An arginine near the end of a helix, with several antibody loops gathered around it, marked this site on an aminotransferase class I/class II domain-containing protein from Acrobeloides nanus. The binder was an antibody Fv. All structures and binding effects described here were computed, and none was measured.

Target sequence: MGPSSLIQGALPDILYNVPNLFFENIHNLLQTNSDMIFSRMIRIPGLKPLRPSGAMYMMVKFDPEMYGNESDFVEGLIREESLYTFSGSLFNAPNWFRLLLTFPQETTKEACDRIEMFCQRRRRIYNWHK

Starting Fv: VH: EVQLVESGGSVVQPGRALRLSCAASGITISNSFMYWVRQAPGKGLEWLGVIDDDSDYIYYADSVKGRFTISRDNSKNTLYLQMNSLRIEDTAVYYCAKDTSFSEPGPYYMAVWGQGTTVTVSS VL: QSVLTQPRSVSGSPGQSVTISCTGTSSDIGLFGYVSWYQQHPGKAPKFMIYDVSKRPSGVPDRFSGSKSGNTASLIISGLQAEDEADYYCSSPIVGGGDVFGGGTQLTVL

Predicted complex (target, then binder):
Amino acid sequence: MGPSSLIQGALPDILYNVPNLFFENIHNLLQTNSDMIFSRMIRIPGLKPLRPSGAMYMMVKFDPEMYGNESDFVEGLIREESLYTFSGSLFNAPNWFRLLLTFPQETTKEACDRIEMFCQRRRRIYNWHK
Amino acid sequence: EVQLVESGGSVVQPGRALRLSCAASGITISNSFMYWVRQAPGKGLEWLGVIDDDSDYIYYADSVKGRFTISRDNSKNTLYLQMNSLRIEDTAVYYCAKDTSFSEPGPYYMAVWGQGTTVTVSS
Amino acid sequence: QSVLTQPRSVSGSPGQSVTISCTGTSSDIGLFGYVSWYQQHPGKAPKFMIYDVSKRPSGVPDRFSGSKSGNTASLIISGLQAEDEADYYCSSPIVGGGDVFGGGTQLTVL
């Protein structure tokens, strides 16, 4: 029994209005974070975010020619920026990583800042050897 | 040396279509985000849209969404703006612009601009 | 739709300093922290003057500088010269994936 079936039950006016407000607040948070992450990631060279279709996460493709080894990209974010993401290879999507949309807006902005700084460092190394 | 040159501006009647081109020389646009910006007579700059390096991401300002289409042909080093259903308020100088390329730090900026091409929509 | 707010005009005498403000919201300047500035002389294309709030592209004199506090960015022009007389536009990314310009500021050098 999922959360959506719990919300759809026939309830007194007060309880009915609480579930609707909860879904509106979650939807607004996901929309705001999705817009912020998408706007930030699309501006980082070599990253291509995919707008979610109802998911609580955003998938971001990275260019391995620009950013190098896929496994080191995700591990590098953890090691260098303390930012935990998942490699797309775990989901049969090589050269992608995943960002959750469920954190507070300030936390989400910080994650974007860290991804940008990490990518800037990796691009400087790539441009050096190019 | 590095230049963006817009062309295709003309005088047209409302409801007609027009295609603008932006040819790059001295630089390659294939690794760049490209922009269209316009400026009506005596008015400020209006951002119109952006296209990424491989045409996967294209974004339009609300004022032109659904009527204008941005495209590019990297093999010809050229950016395009297809303008349909033109209105009198589309009268402007149209500029193309290029970001600072993948080798520059930070987010994309409109670093290189063309000289503009004039579109006049009048009956 | 959203337009960053700039004063319509500012003026100064040669050698003095002027400041041009650019006020946005938490959906643009306040969120992203990126601001760029463009100079446009009459009949000419805009020229890239400042990026990333305060950085100058190659060839821009160091008398042009920028800063930001909260939702407001500033372009500071010191040692004002006659050739600085132009229109100035700020720009910022905005939530949704695009950019916005300010309304523009006409600088007059008296």

Antibody residues are labeled HC (heavy chain) or LC (light chain) and numbered sequentially along each chain; unlabeled residues belong to the target.

In the starting model, that arginine, R43, met HC P107 and Y108 of CDR-H3 and formed a salt bridge with LC D99. HC D52, D53 and D54 of CDR-H2 paired with target K48, while CDR-L1 lay along the helix bearing target M36, S39 and R40.

## Design 1: HC D54N and Y108L

After HC D54N and Y108L, predicted binding was worse than that of the starting design. The neutral asparagine gave up the salt bridge to target K48, and the leucine kept target P45 but lost R43. The pose shifted, and either change could have been responsible.

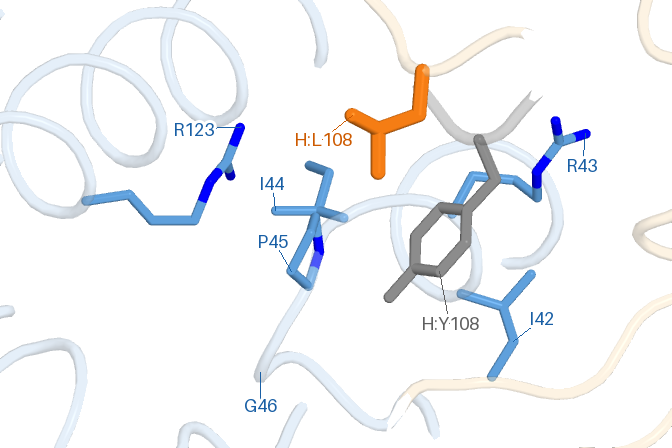
HC Y108L beside target R43 and P45, with the old side chain gray, the new one orange and target residues blue. Throughout, dashed lines are the polar contacts of just the one model drawn; only those that persist from model to model count as bonds in the text.

## Design 2: LC G33D

For LC G33D, the computed binding outlook was positive, making this the best design so far. Neither residue at this CDR-L1 position made steady target contact, but the pose moved. HC Y108 gained target I42, HC Y109 reached R43, and LC F32 traded R40 for D35, while LC Y34 lost its hydrogen bond to E116. Replacing a flexible glycine may have acted indirectly, by reshaping the loop.

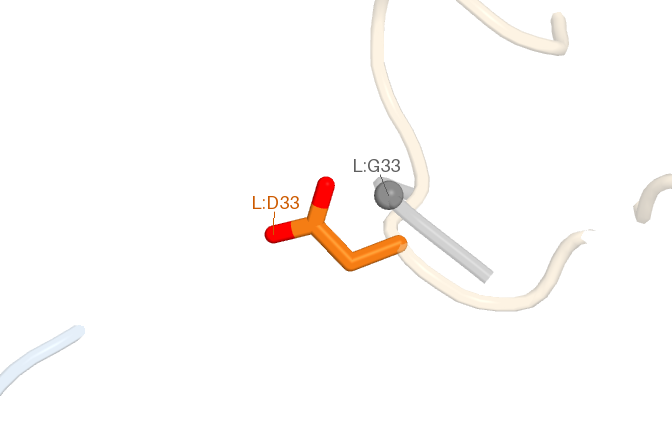
LC G33D, with the old binder laid onto the new pose and no target residue near enough to draw.

## Design 3: HC D53E and LC G96R

Our calculations indicated that HC D53E with LC G96R disfavored complex formation relative to design 2. The longer glutamate still paired with target K48, and the CDR-L3 arginine only grazed D35 and R51. The pose slid partway back toward the starting arrangement: LC F32 returned to target R40, LC Y34 bonded to E116 again, and HC Y109 left R43.

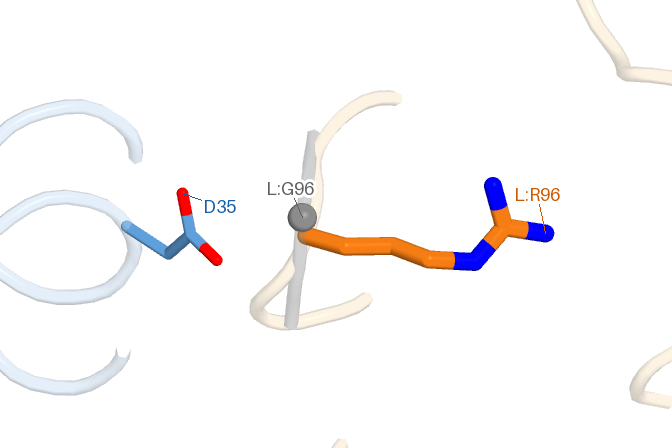
LC G96R near target D35, with the old binder laid onto the new pose.

## Design 4: HC F102Q and Y108D

HC F102Q with Y108D was flagged for a possible large loss of predicted affinity. These CDR-H3 rings had rested against target P45 and M66, and against I42 and R43, respectively. The variant could not be placed reliably, but smaller polar side chains would plausibly cover this largely nonpolar patch poorly.

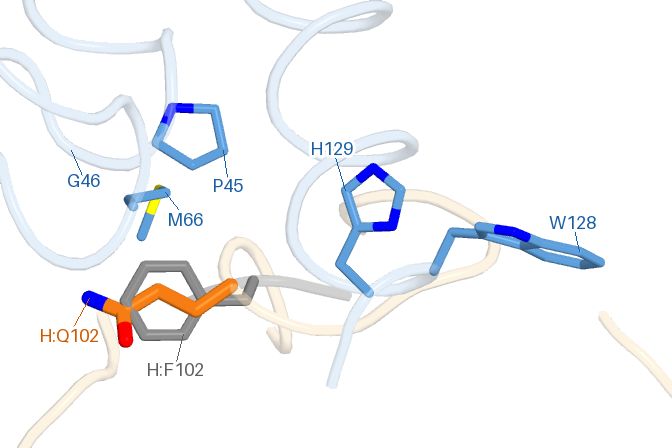
HC F102Q near target P45, M66 and W128.

## Design 5: LC L31F

With LC L31F, modeled binding fell below that of the best design so far. The leucine had touched target T32, whereas the larger ring settled on M36. LC F32 and Y34 reverted to target R40 and E116, and HC Y108 and Y109 lost I42 and R43, respectively. The new contact apparently did not repay that rearrangement.

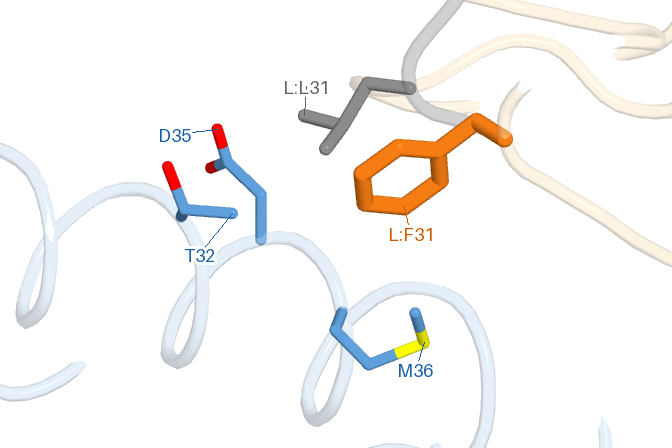
LC L31F beside target T32, D35 and M36.

## Design 6: LC F32K and Y34S

LC F32K with Y34S had a strongly negative computed outlook. LC F32 had lain against target D35 and S39, while LC Y34 covered S39, R40 and R43 and hydrogen-bonded to R40. No dependable pose emerged, though losing both rings probably removed much of CDR-L1's support on the helix.

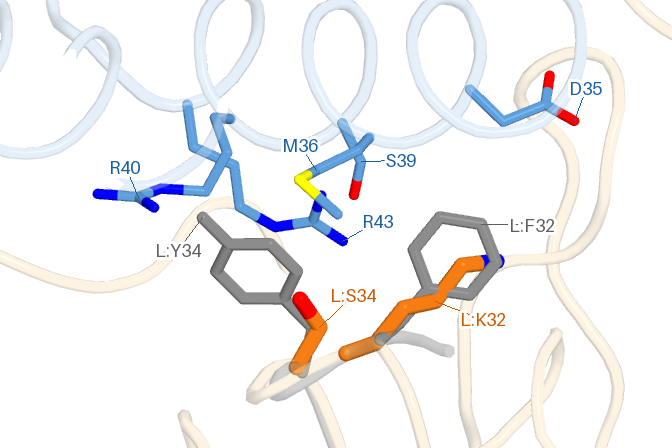
LC F32K and Y34S near target D35, S39, R40 and R43, with the variant laid onto the earlier pose.

## Design 7: HC D54N and Y109W

The calculations indicated that HC D54N with Y109W strongly disfavored binding. The salt bridge to target K48 became a hydrogen bond, the bulkier tryptophan lost R43, and CDR-L1 slipped back toward its starting contacts. As in design 1, removing the charge opposite the lysine may have hurt, but its effect was not isolated.

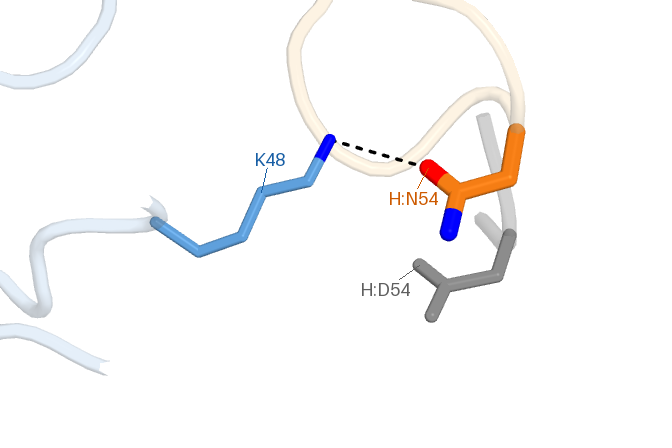
HC D54N beside target K48.

## Design 8: HC Y108V and LC F32Y

HC Y108V with LC F32Y raised the prospect of a large drop in predicted affinity. Valine removed the ring lying on target I42 and R43, and tyrosine added a hydroxyl to the ring lying on D35 and S39. The resulting pose was too uncertain to explain the loss.

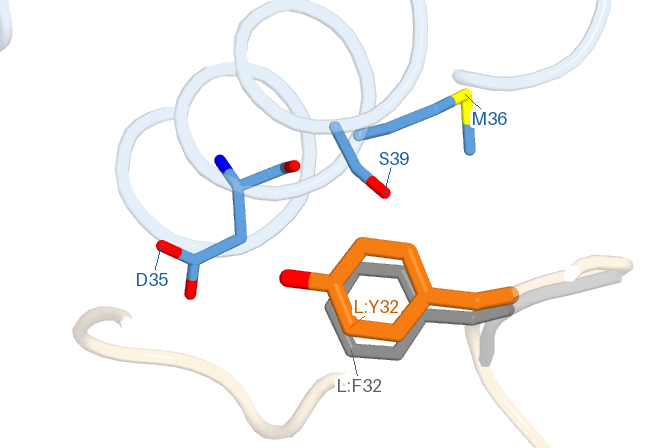
LC F32Y near target D35, M36 and S39, with the variant laid onto the earlier pose.

## Design 9: LC Y34F and P93V

After LC Y34F and P93V, predicted binding was far worse than that of design 2. The phenylalanine lost the hydrogen bond to target R40 and nearly all the tyrosine's packing. Position 93 in CDR-L3 remained at the fringe of the interface. The hydroxyl may have held the ring in place, although replacing the proline could also have loosened its loop.

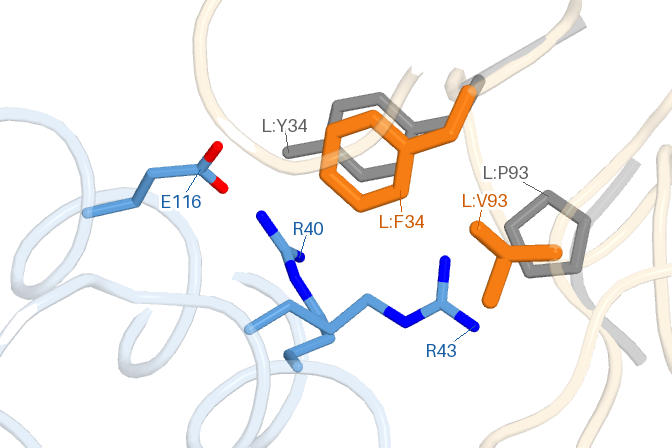
LC Y34F and P93V near target R40, R43 and E116, with the old binder laid onto the new pose.

## Design 10: HC Y109F and LC F32W

The modeled outlook for HC Y109F with LC F32W was negative. The phenylalanine lost target R43, and the larger tryptophan lay on S39 and R40, away from D35. In the shifted pose, HC Y35 bonded to target R43 and HC D56 paired with K48. These gains apparently did not offset losses that included HC Y108's contact with I42 and LC Y34's bond to R40.

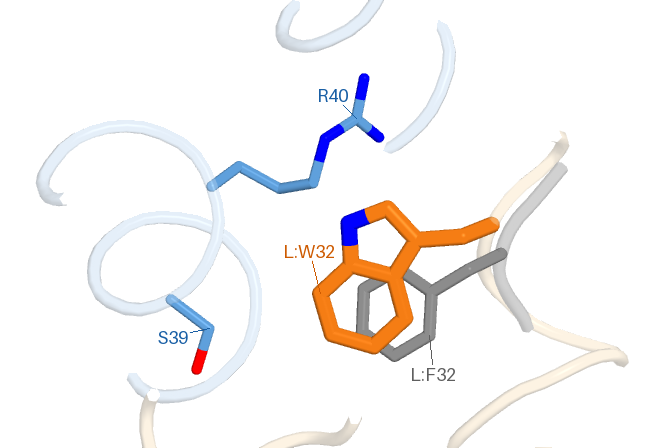
LC F32W beside target S39 and R40, with the old binder laid onto the new pose.

## Design 11: HC S101I and Y108N

By our calculations, HC S101I with Y108N strongly disfavored the complex. The isoleucine packed against target P45 and made a backbone hydrogen bond to R123. The asparagine bonded to both the backbone and side chain of target R43 but lost I42, and CDR-L1 again slid back. Added hydrogen bonds need not help, since polar groups must shed water to form them.

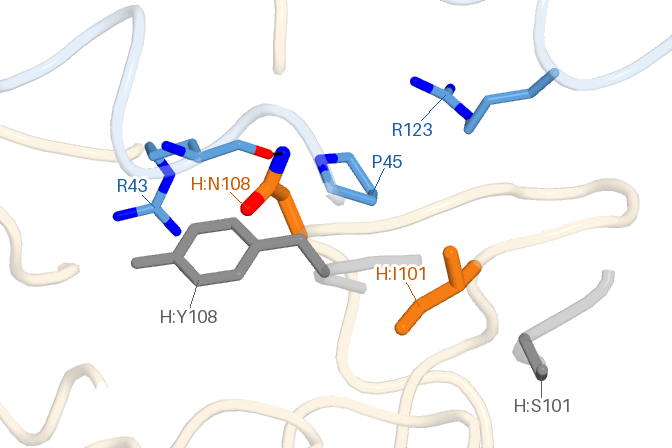
HC Y108N and S101I near target R43, P45 and R123, with the old binder laid onto the new pose.

## Design 12: HC F102Y

HC F102Y was flagged for a possible loss of computed affinity. Both rings lay against target P45 and M66, so the contacts did not explain the result. A hydroxyl may be unwelcome beside these nonpolar side chains.

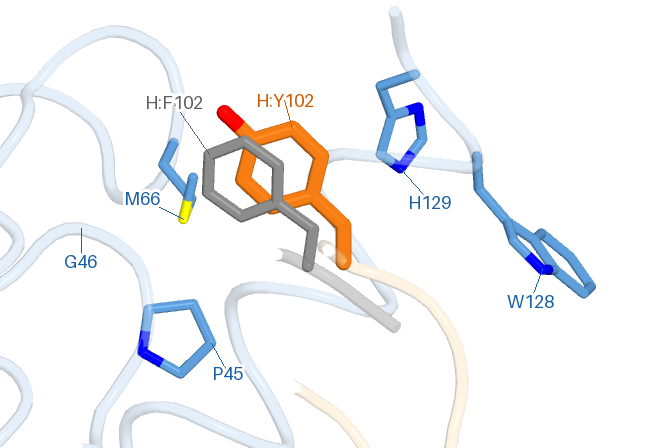
HC F102Y near target P45, M66 and W128.

## Design 13: HC E104D and LC L31F

With HC E104D and LC L31F, predicted binding surpassed that of design 2, and this became the best design so far. The phenylalanine kept target T32 and added D35 and M36. Neither acid at HC position 104 made steady target contact, yet this shortening was the only difference from design 5. It may have adjusted CDR-H3 so that the light-chain ring could fit without displacing the binder. HC E104D was never tried alone.

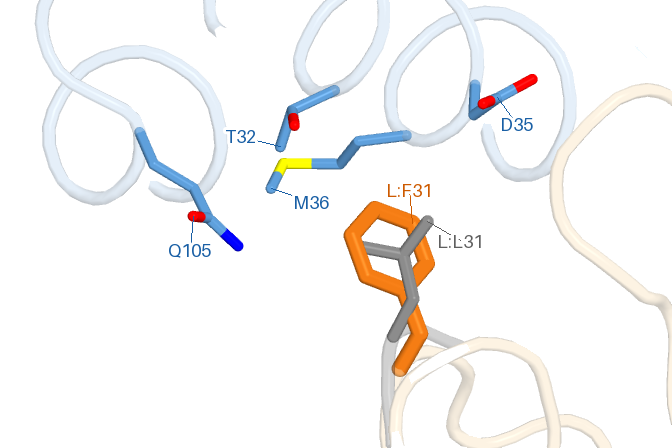
LC L31F beside target T32, D35, M36 and Q105.

## Design 14: HC P107Y and LC F31Y

For HC P107Y with LC F31Y, the computed outlook was strongly negative relative to design 13. The heavy-chain tyrosine gained a hydrogen bond to target R43 but lost the proline's contact with P45. The light-chain tyrosine left target T32 and D35, lying on M36 and K109. HC Y108 and Y109 lost I42 and R43, respectively, suggesting that one or both changes unseated the binder.

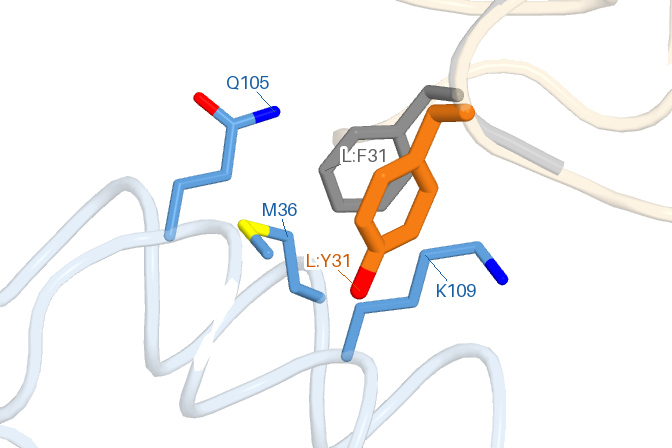
LC F31Y near target M36, Q105 and K109, with the old binder laid onto the new pose.

## Design 15: HC Y108F

The calculations indicated that HC Y108F strongly disfavored complex formation. The ring still lay on target I42 and R43, leaving the loss unexplained by contacts. Because only the hydroxyl was removed, that group appeared important, perhaps for solvation or loop shape.

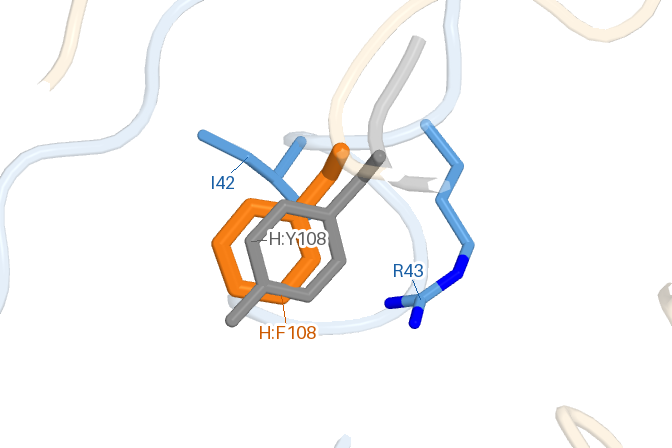
HC Y108F beside target I42 and R43.

## Design 16: HC Y108V and LC Y34M

HC Y108V with LC Y34M pointed to a possible large loss of predicted affinity. Both replacements kept target R43, but the valine lost I42 and the methionine lost S39 and R40. The shifted pose paired LC D33 with target K109 while bringing LC D52 near the like-charged E116. Neither side chain seemed able to span the surface its tyrosine had covered.

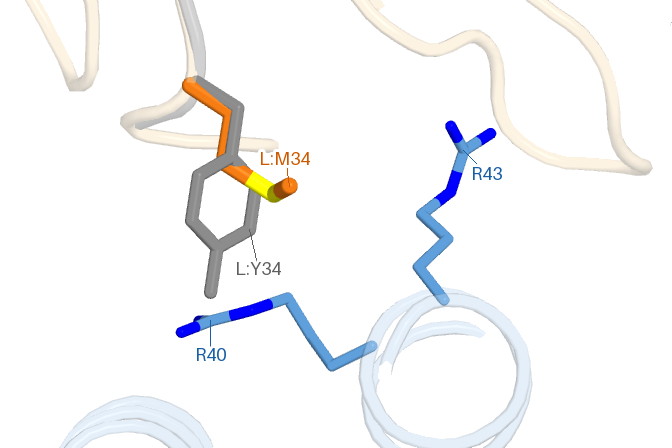
LC Y34M near target R40 and R43, with the old binder laid onto the new pose.

## Design 17: LC Y34E

After LC Y34E, modeled binding was far worse than that of the best design so far. The glutamate formed a salt bridge with target R43 but lost S39 and R40 and sat near the acidic E116. The pose shifted, taking HC P107 and Y109 off R43. Lost packing and charge repulsion probably outweighed the new ion pair.

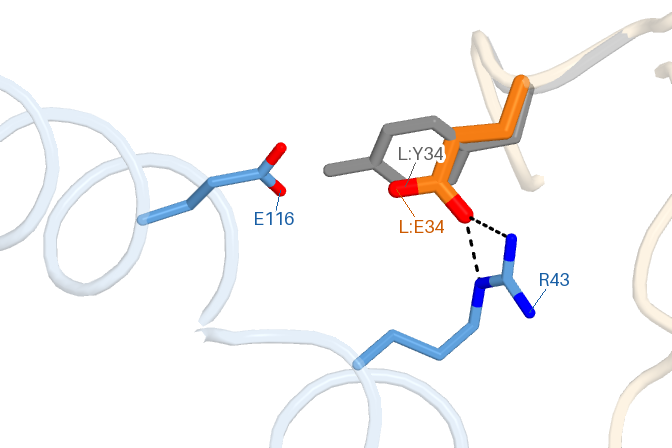
LC Y34E near target R43 and E116, with the old binder laid onto the new pose.

## What the predictions favored

Design 13, carrying LC G33D, LC L31F and HC E104D, was the best overall. Its predicted binding was far better than that of the starting Fv, and its interface was modeled with moderate confidence.

Final Fv: VH: EVQLVESGGSVVQPGRALRLSCAASGITISNSFMYWVRQAPGKGLEWLGVIDDDSDYIYYADSVKGRFTISRDNSKNTLYLQMNSLRIEDTAVYYCAKDTSFSDPGPYYMAVWGQGTTVTVSS VL: QSVLTQPRSVSGSPGQSVTISCTGTSSDIGFFDYVSWYQQHPGKAPKFMIYDVSKRPSGVPDRFSGSKSGNTASLIISGLQAEDEADYYCSSPIVGGGDVFGGGTQLTVL

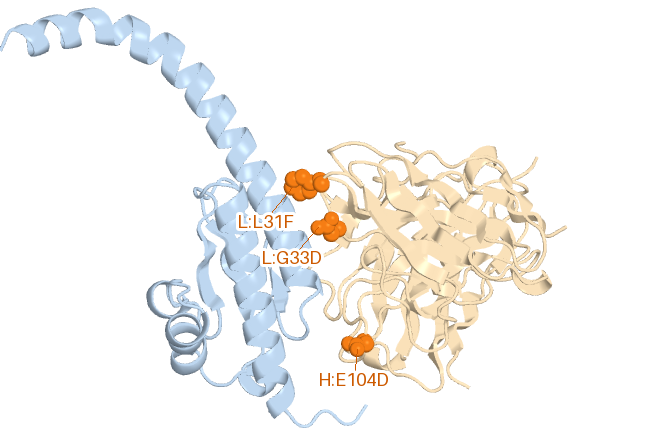
The final complex, with the target pale blue, the binder pale orange and side chains differing from the start shown as orange spheres.

The predictions favored surrounding target R43 with rings: HC P107, Y108 and Y109, and LC Y34. Tyrosine was most clearly preferred at HC 108 and LC 34, where even single changes were costly. Nonpolar surfaces were covered by HC F33 and Y57 at target I42, and by HC F102 at P45, M66 and W128. Target K48 was met by the acidic HC D52, D53 and D54. Along the helix from target T32 to S39, the models favored phenylalanines at LC 31 and 32, the former only alongside HC D104. Aspartate at LC 33 helped without steady target contact.

The predictions argued against trading aromatic packing for polar contacts to target R43, adding a hydroxyl to HC F102, or placing an acid near target E116. Less certainly, because these changes came in pairs, they discouraged neutralizing HC D54 or replacing LC F32. Changes that drew LC F32 back from target D35 to R40 were consistently unfavorable.